User: The target is a peptidase M15A C-terminal domain-containing protein from Pseudomonadota, possibly a single domain of it.

Target sequence: MQVTKNFTIAELLHSNTAVRKGLDNTPSVDHRANLITACHELFQPVRDALNKPMLISSGYRSPSVNRAVGGSKTSAHCVGYAIDFISPSFGEPAAVAKFLAKELPKRGIKFDQIILEFDQWVHIGFKNQSGEQRGQVLTAKKVHGVTQYSNGIK

Starting minibinder: MTIKEQKEKLRENKPNFPKSMHKVIKEFLNDDTSKMTDKQFKEVILQLINVALRYPDRDEKALKEFKDSF

This is the structural model for those sequences.
Amino acid sequence: MQVTKNFTIAELLHSNTAVRKGLDNTPSVDHRANLITACHELFQPVRDALNKPMLISSGYRSPSVNRAVGGSKTSAHCVGYAIDFISPSFGEPAAVAKFLAKELPKRGIKFDQIILEFDQWVHIGFKNQSGEQRGQVLTAKKVHGVTQYSNGIK
Amino acid sequence: MTIKEQKEKLRENKPNFPKSMHKVIKEFLNDDTSKMTDKQFKEVILQLINVALRYPDRDEKALKEFKDSF
Repeated sequence: MQVTKNFTIAELLHSNTAVRKGLDNTPSVDHRANLITACHELFQPVRDALNKPMLISSGYRSPSVNRAVGGSKTSAHCVGYAIDFISPSFGEPAAVAKFLAKELPKRGIKFDQIILEFDQWVHIGFKNQSGEQRGQVLTAKKVHGVTQYSNGIK
Repeated sequence: MTIKEQKEKLRENKPNFPKSMHKVIKEFLNDDTSKMTDKQFKEVILQLINVALRYPDRDEKALKEFKDSF
């Protein structure tokens, strides 16, 4: 089922962890609706800004999938508001995150978070679970097995 | 290998990738590469292969052969 020009619902529901571990990743009606809204208002505009394909590794996360990846209970993935992706024909994840952090505000595109995670992918979040769009730009790194966040893209 | 030749090889190998990746592979095949070098596009394909090798529904032997062809 095509949600926008460049995204299907299957892509937005994709989870490598769910496939690998045989976990149910079916969203509620409300979480599915959130995913569709976030796709129209954020993920497709991001795709348009990059003008390069996006490979999603994690979209919606059911509670069981989220527990399996060690995710926060407040994760925007759990309510259908976030995806993790790469865009290798645009550039490395850091370059993607830096570009979006500058370009999305120029285009008037609102978001909650852009996070460069572990130098390996970009997390883009439409809203937090409270419905806020904080416009945060962060970098997440593992330091002795503990995730630390810093402001900006490093 | 030119981008045209690399796209031909990717198209031939698309069935060896996980089904969940087929749509995004079609996007890469149809992408405007006018601002890319052959080396840059090779790196894109290598990243697609490396991602695909982590999926359970890939043709691992065919993808490794494809990777080695670069």

Where does the binder sit?

Reply: Its second and third helices cover the target's strand residue Leu55 and loop residues Pro53 and Pro88. Polar target residues, including Glu11, His14, Lys52 and Ser89, border this patch. All structures and changes in binding here come from computation, not measurement.

User: What about mutating the binder's glutamate 27 to phenylalanine, aspartate 31 to tyrosine, methionine 36 to glutamine and proline 56 to methionine?

Reply: This is expected to hurt greatly. The original residues form salt bridges with target Arg47 and Lys52 and touch Ser89 and Val19. Losing both charges may matter, but the variant cannot be placed reliably.

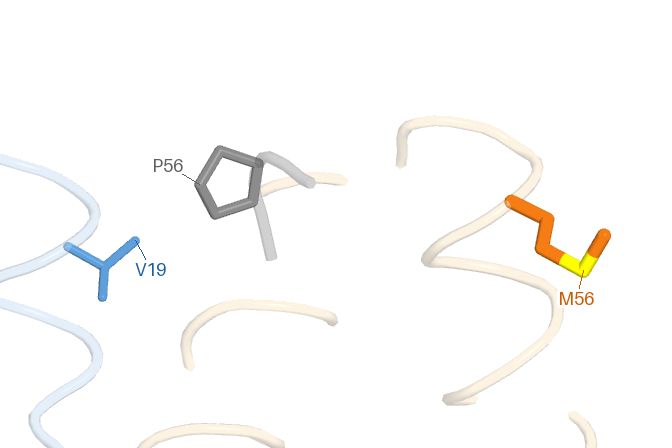
Proline 56 to methionine, overlaid on the earlier pose, with the old side chain gray, the new orange and target Val19 blue. Throughout, dashed lines are the polar contacts of just the one model drawn; the text follows the consensus of the predictions, so the two can differ.

User: Glutamine 47 to serine?

Reply: It is expected to hurt. Binder Gln47, on helix 3, rests against target Pro88. Serine may be too short to reach, though its position is uncertain.

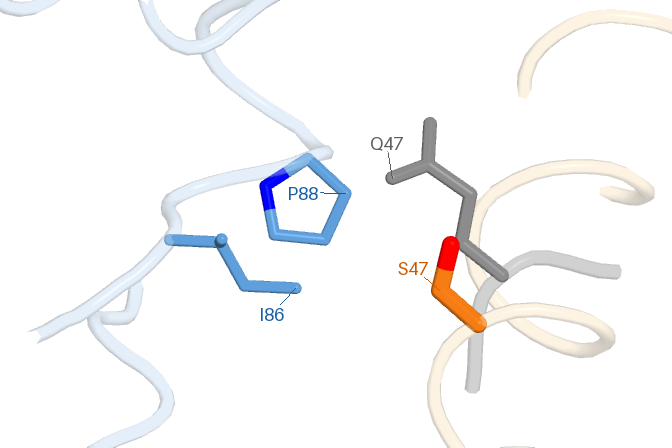
Glutamine 47 to serine, near target Ile86 and Pro88.

User: Aspartate 31 to asparagine?

Reply: That is expected to hurt badly. Asp31, in a binder loop, pairs with target Lys52. No dependable pose emerges, but asparagine is similar in size and neutral, suggesting that the charge matters.

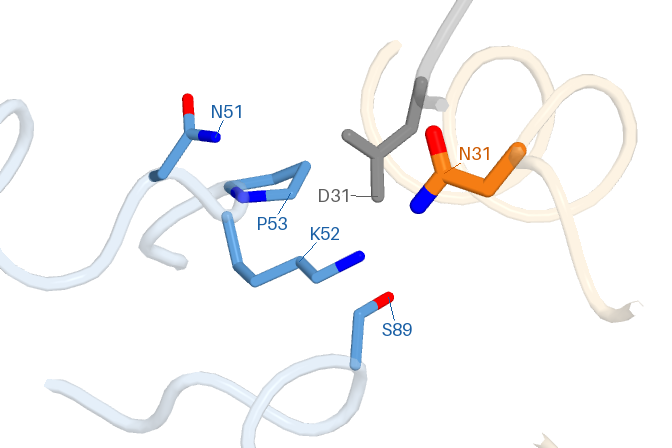
Aspartate 31 to asparagine, near target Lys52, Pro53 and Ser89.

User: Valine 24 to threonine?

Reply: The mutation is expected to hurt. Both side chains reach from helix 2 to target Leu55, and binder Pro56 gains contact with target Arg20. Threonine's hydroxyl probably suits the nonpolar leucine poorly.

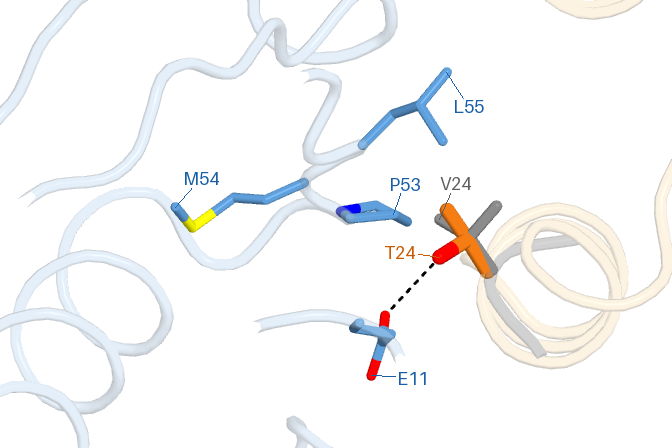
Valine 24 to threonine, near target Pro53 and Leu55.

User: Aspartate 31 to glutamate?

Reply: This is expected to help greatly, and the variant becomes the incumbent, the base for further mutations. Glu31 keeps the salt bridge to target Lys52, adding contact with Pro53 and a hydrogen bond to Ser89. The extra methylene apparently supplies reach while preserving charge, although binder Glu27 loses its hydrogen bond to target Asn6.

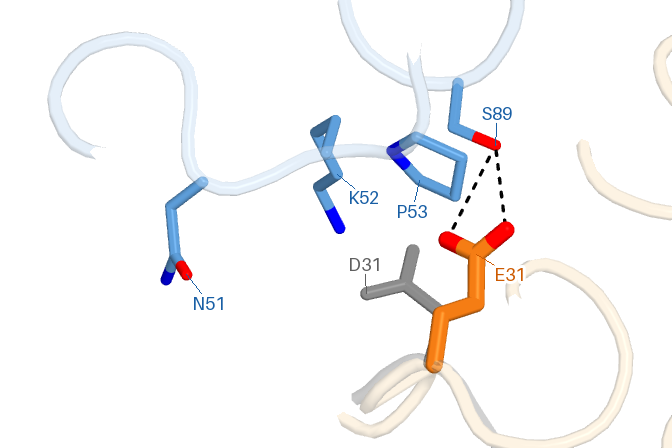
Aspartate 31 to glutamate, near target Lys52, Pro53 and Ser89.

User: Lysine 23 to tyrosine with glutamine 47 to methionine?

Reply: Together they are expected to hurt severely. Binder Lys23 hydrogen-bonds to the target's Asn6 backbone and forms a salt bridge with Glu11, which tyrosine cannot do. With no trustworthy pose, that loss cannot be separated from the change beside target Pro88.

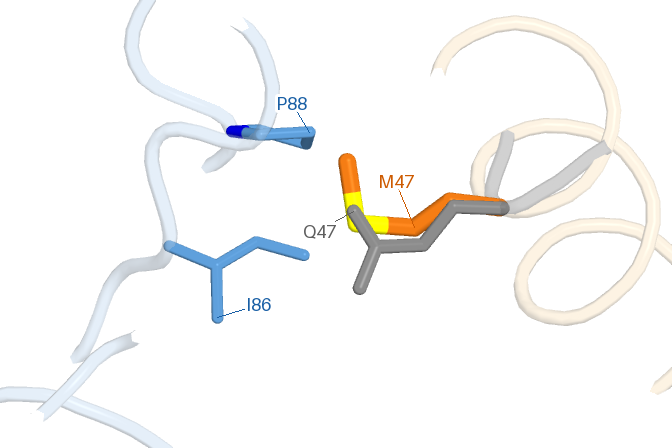
Glutamine 47 to methionine, overlaid on the earlier pose near target Ile86 and Pro88.

User: Tyrosine 55 to glutamate?

Reply: It is expected to make little difference, so the incumbent stays. This loop position still touches target Asn16 and gains a hydrogen bond to His14. Lost contacts, including binder Gln47 against target Pro88, may offset that.

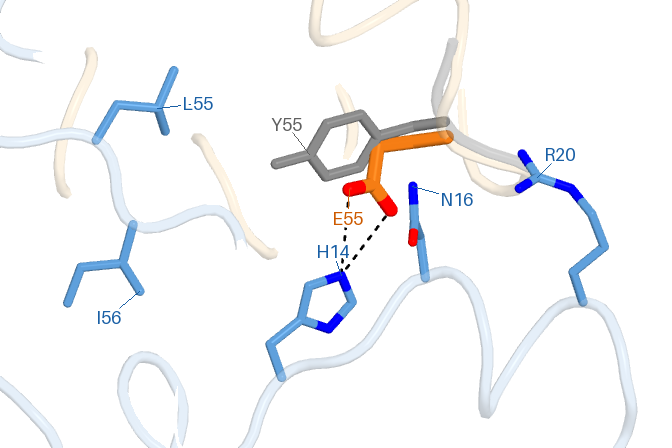
Tyrosine 55 to glutamate, near target His14 and Asn16.

User: Glutamate 31 to aspartate and aspartate 32 to glutamate?

Reply: The swap is expected to hurt greatly. In the incumbent, Glu31 reaches target Lys52, Pro53 and Ser89, while binder Asp32 bonds to that lysine through its backbone. The new contacts are unresolved, but net charge is unchanged, so placement probably matters.

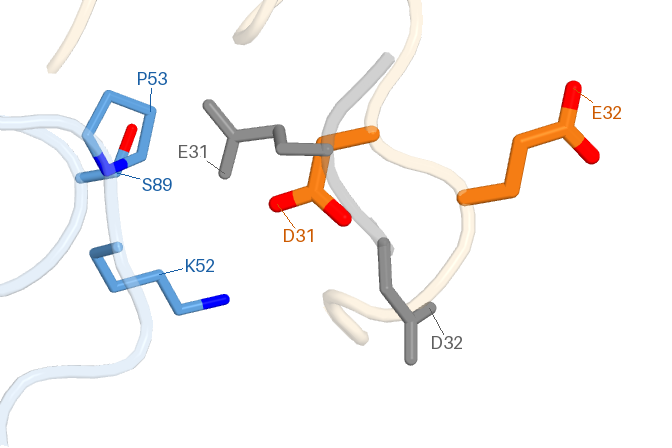
Glutamate 31 to aspartate and aspartate 32 to glutamate, near target Lys52 and Ser89.

User: Lysine 23 to tyrosine, valine 51 to phenylalanine, arginine 54 to tyrosine and proline 56 to tyrosine?

Reply: These are expected to hurt badly. They remove the charge facing target Glu11 and put rings at positions that meet Leu55, Val19 and Arg20. Crowding is plausible, but no reliable structure confirms it.

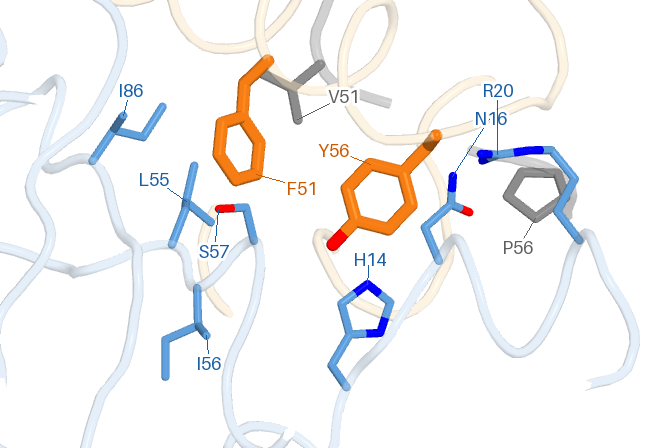
Valine 51 to phenylalanine and proline 56 to tyrosine, near target Asn16, Arg20 and Leu55.

User: Serine 20 to leucine with phenylalanine 28 to isoleucine?

Reply: The pair is expected to hurt greatly. Leu20 keeps contact with target His14 and adds Ala10, while binder Ile28 retains target Pro53 but loses Pro88. Hydrogen bonds from the binder's backbone to target Lys52 and Arg20 also vanish. Neither mutation can be blamed alone.

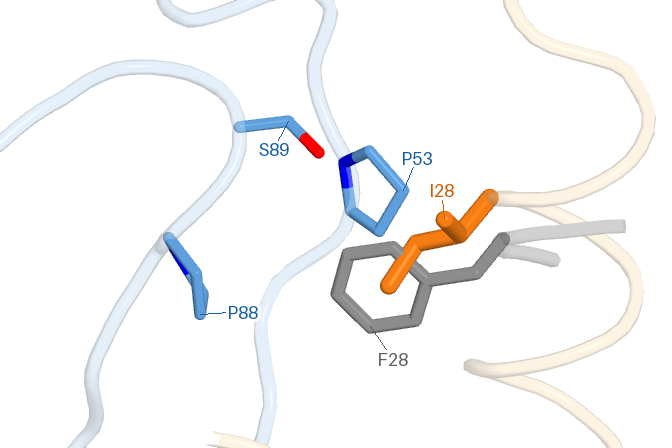
Phenylalanine 28 to isoleucine, near target Pro53 and Pro88.

User: Serine 20 to glycine, glutamine 47 to phenylalanine, arginine 54 to glutamine and proline 56 to alanine?

Reply: This set is expected to hurt severely. The original residues meet target His14, Pro88 and the helix carrying Arg20, and their replacements cannot be located with confidence. Adding glycine and removing proline might loosen the binder.

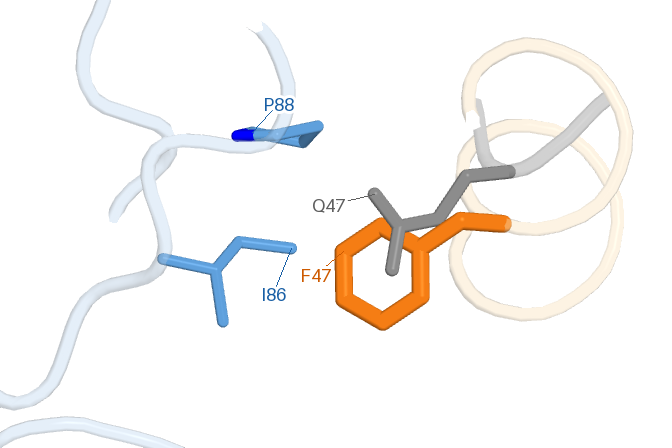
Glutamine 47 to phenylalanine, near target Ile86 and Pro88.

User: Phenylalanine 28 to methionine and valine 51 to leucine?

Reply: They are expected to hurt a great deal. Binder Phe28 lies against target Pro53 and Pro88, and binder Val51 against target Leu55. Both replacements are nonpolar, so shape may be the problem, though the pose is uncertain.

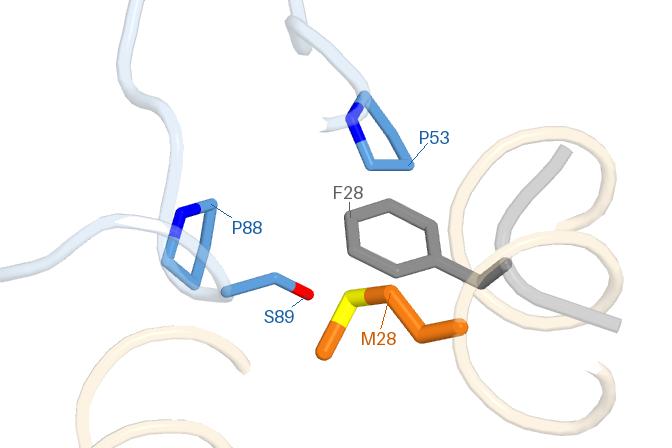
Phenylalanine 28 to methionine, near target Pro53 and Pro88.

User: Glutamate 27 to alanine and aspartate 32 to proline?

Reply: That combination is expected to hurt badly. Alanine cannot keep the salt bridge to target Arg47, and proline could distort the backbone that bonds to target Lys52. No firm pose tests either idea.

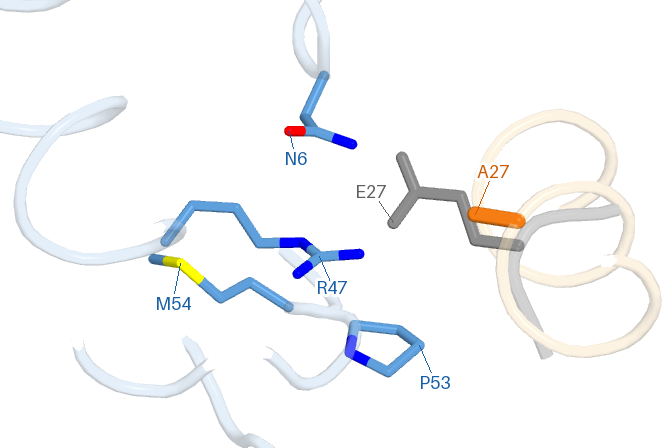
Glutamate 27 to alanine, overlaid on the earlier pose near target Arg47 and Pro53.

User: Glutamate 27 to proline and tyrosine 55 to glutamine?

Reply: These too are expected to hurt greatly. Proline removes the charge facing target Arg47 and may disrupt helix 2, while glutamine replaces the ring beside target Asn16. The resulting contacts are unknown.

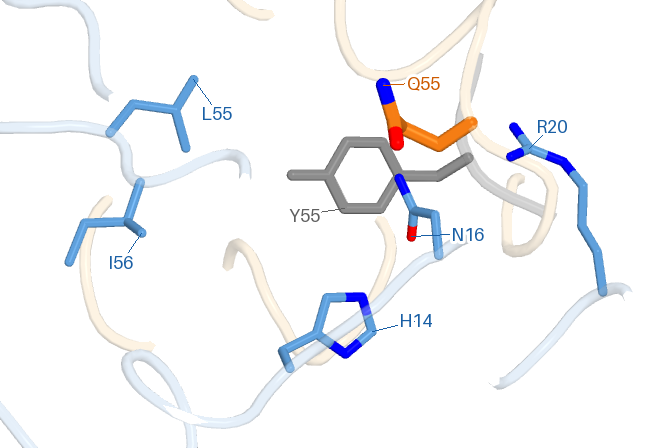
Tyrosine 55 to glutamine, overlaid on the earlier pose near target His14 and Asn16.

User: Serine 20 to methionine and arginine 54 to lysine?

Reply: This variant is expected to help and becomes the incumbent. Where serine touches only target His14, methionine also reaches Ala10 and Glu11. Binder Lys54 only grazes target Asn16 and Arg20, losing the backbone hydrogen bond to the latter. Methionine's flexible reach may explain the gain, but it is not tested alone.

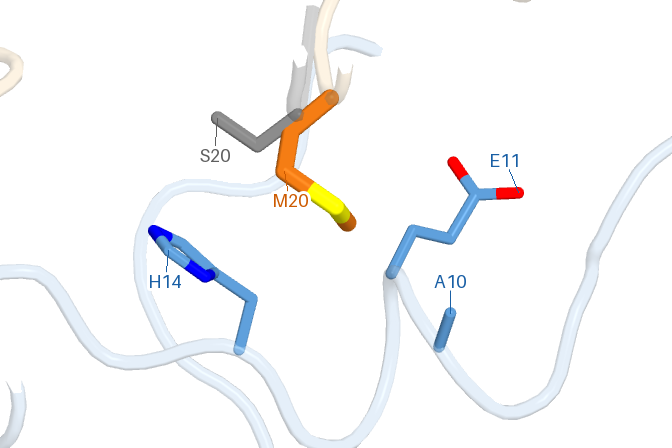
Serine 20 to methionine, near target Ala10, Glu11 and His14.

User: Lysine 23 to arginine, lysine 26 to glutamate, glutamate 31 to asparagine and aspartate 59 to serine?

Reply: Collectively they are expected to hurt severely. Binder Lys26 and Asp59 have no lasting target contact, and arginine preserves the charge facing target Glu11. Asparagine cannot form the salt bridge to target Lys52, making it a suspect again, though the variant has no clear pose.

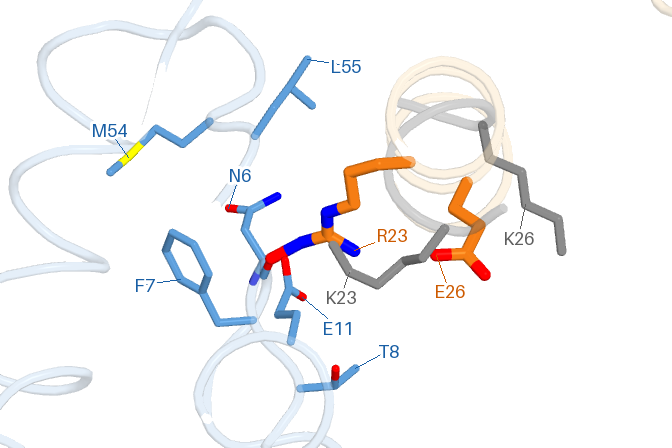
Lysine 23 to arginine and lysine 26 to glutamate, near target Asn6 and Glu11.

User: Phenylalanine 28 to isoleucine, glutamate 43 to asparagine, tyrosine 55 to glutamate and phenylalanine 70 to leucine?

Reply: The group is expected to help, and all four enter the incumbent. Position 43, previously without a steady partner, now hydrogen-bonds to target Glu92, perhaps also relieving repulsion between acids. Binder Glu55 trades packing against target His14 for a hydrogen bond, and binder Gln47 gains one to the target's Gly91 backbone.

Meanwhile, binder Ile28 only brushes target Pro53 and Ser89, position 70 still lacks steady contact, and binder Glu27 loses its bridge to target Arg47. No single mutation can take the credit.

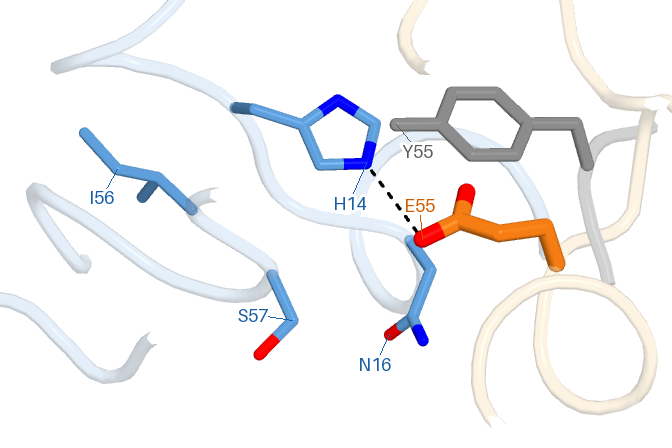
Tyrosine 55 to glutamate, near target His14, Asn16 and Ser57.

User: Methionine 20 to leucine and isoleucine 28 to threonine?

Reply: This is expected to hurt greatly. Leu20 keeps target His14 but loses Leu55, and position 28 remains marginal. Binder Glu31 gains a salt bridge to target Lys52, but hydrogen bonds to target Ser89, Gly91 and Asn16 disappear, suggesting a wider shift in fit.

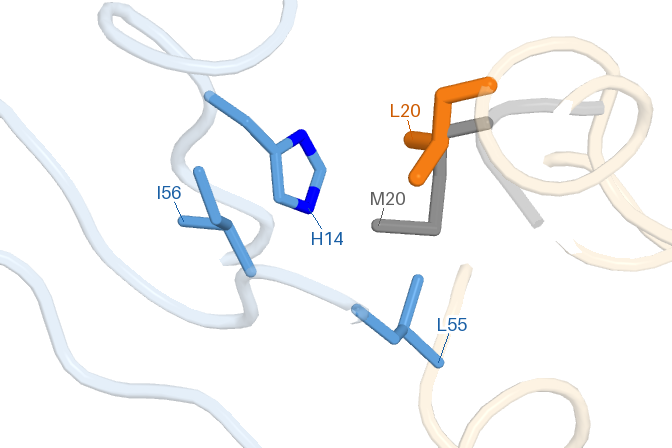
Methionine 20 to leucine, near target His14 and Leu55.

User: Which design is best overall?

Reply: The incumbent carrying Met20, Ile28, Glu31, Asn43, Lys54, Glu55 and Leu70, which is predicted to bind far better than the start.

Final sequence: MTIKEQKEKLRENKPNFPKMMHKVIKEILNEDTSKMTDKQFKNVILQLINVALKEPDRDEKALKEFKDSL

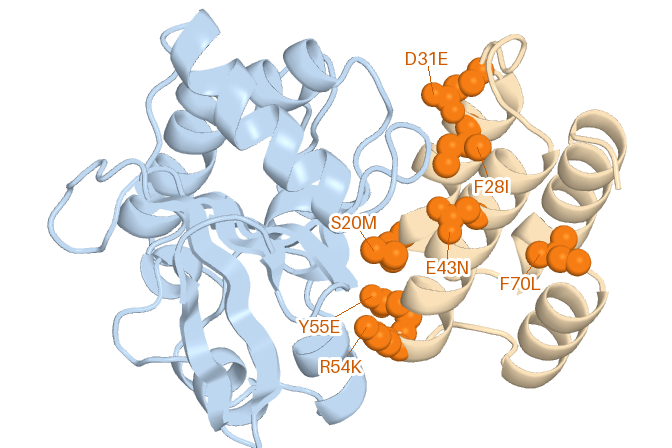
The final complex, with the target pale blue, the binder pale orange and side chains that differ from the start as orange spheres.

User: What does this target want from a binder?

Reply: The predictions favor a nonpolar center, with binder Met20, Met21, Val24 and Val51 around target Leu55, and binder Val44, Gln47 and Leu48 against target Pro88.

At the rim, the clearest preference is glutamate at binder position 31, long enough to reach target Pro53 and Ser89. The favored design also offers a positive Lys23 to target Glu11, a neutral Asn43 to target Glu92, Glu55 to target His14, Lys54 to target Gln120 and Pro56 to target Val19, though none is shown to help on its own.

The predictions disfavor aspartate or asparagine at binder position 31, threonine at 24 and serine at 47. Variants adding aromatic rings or prolines at the interface also fare poorly, although those mutations are only tried in combination.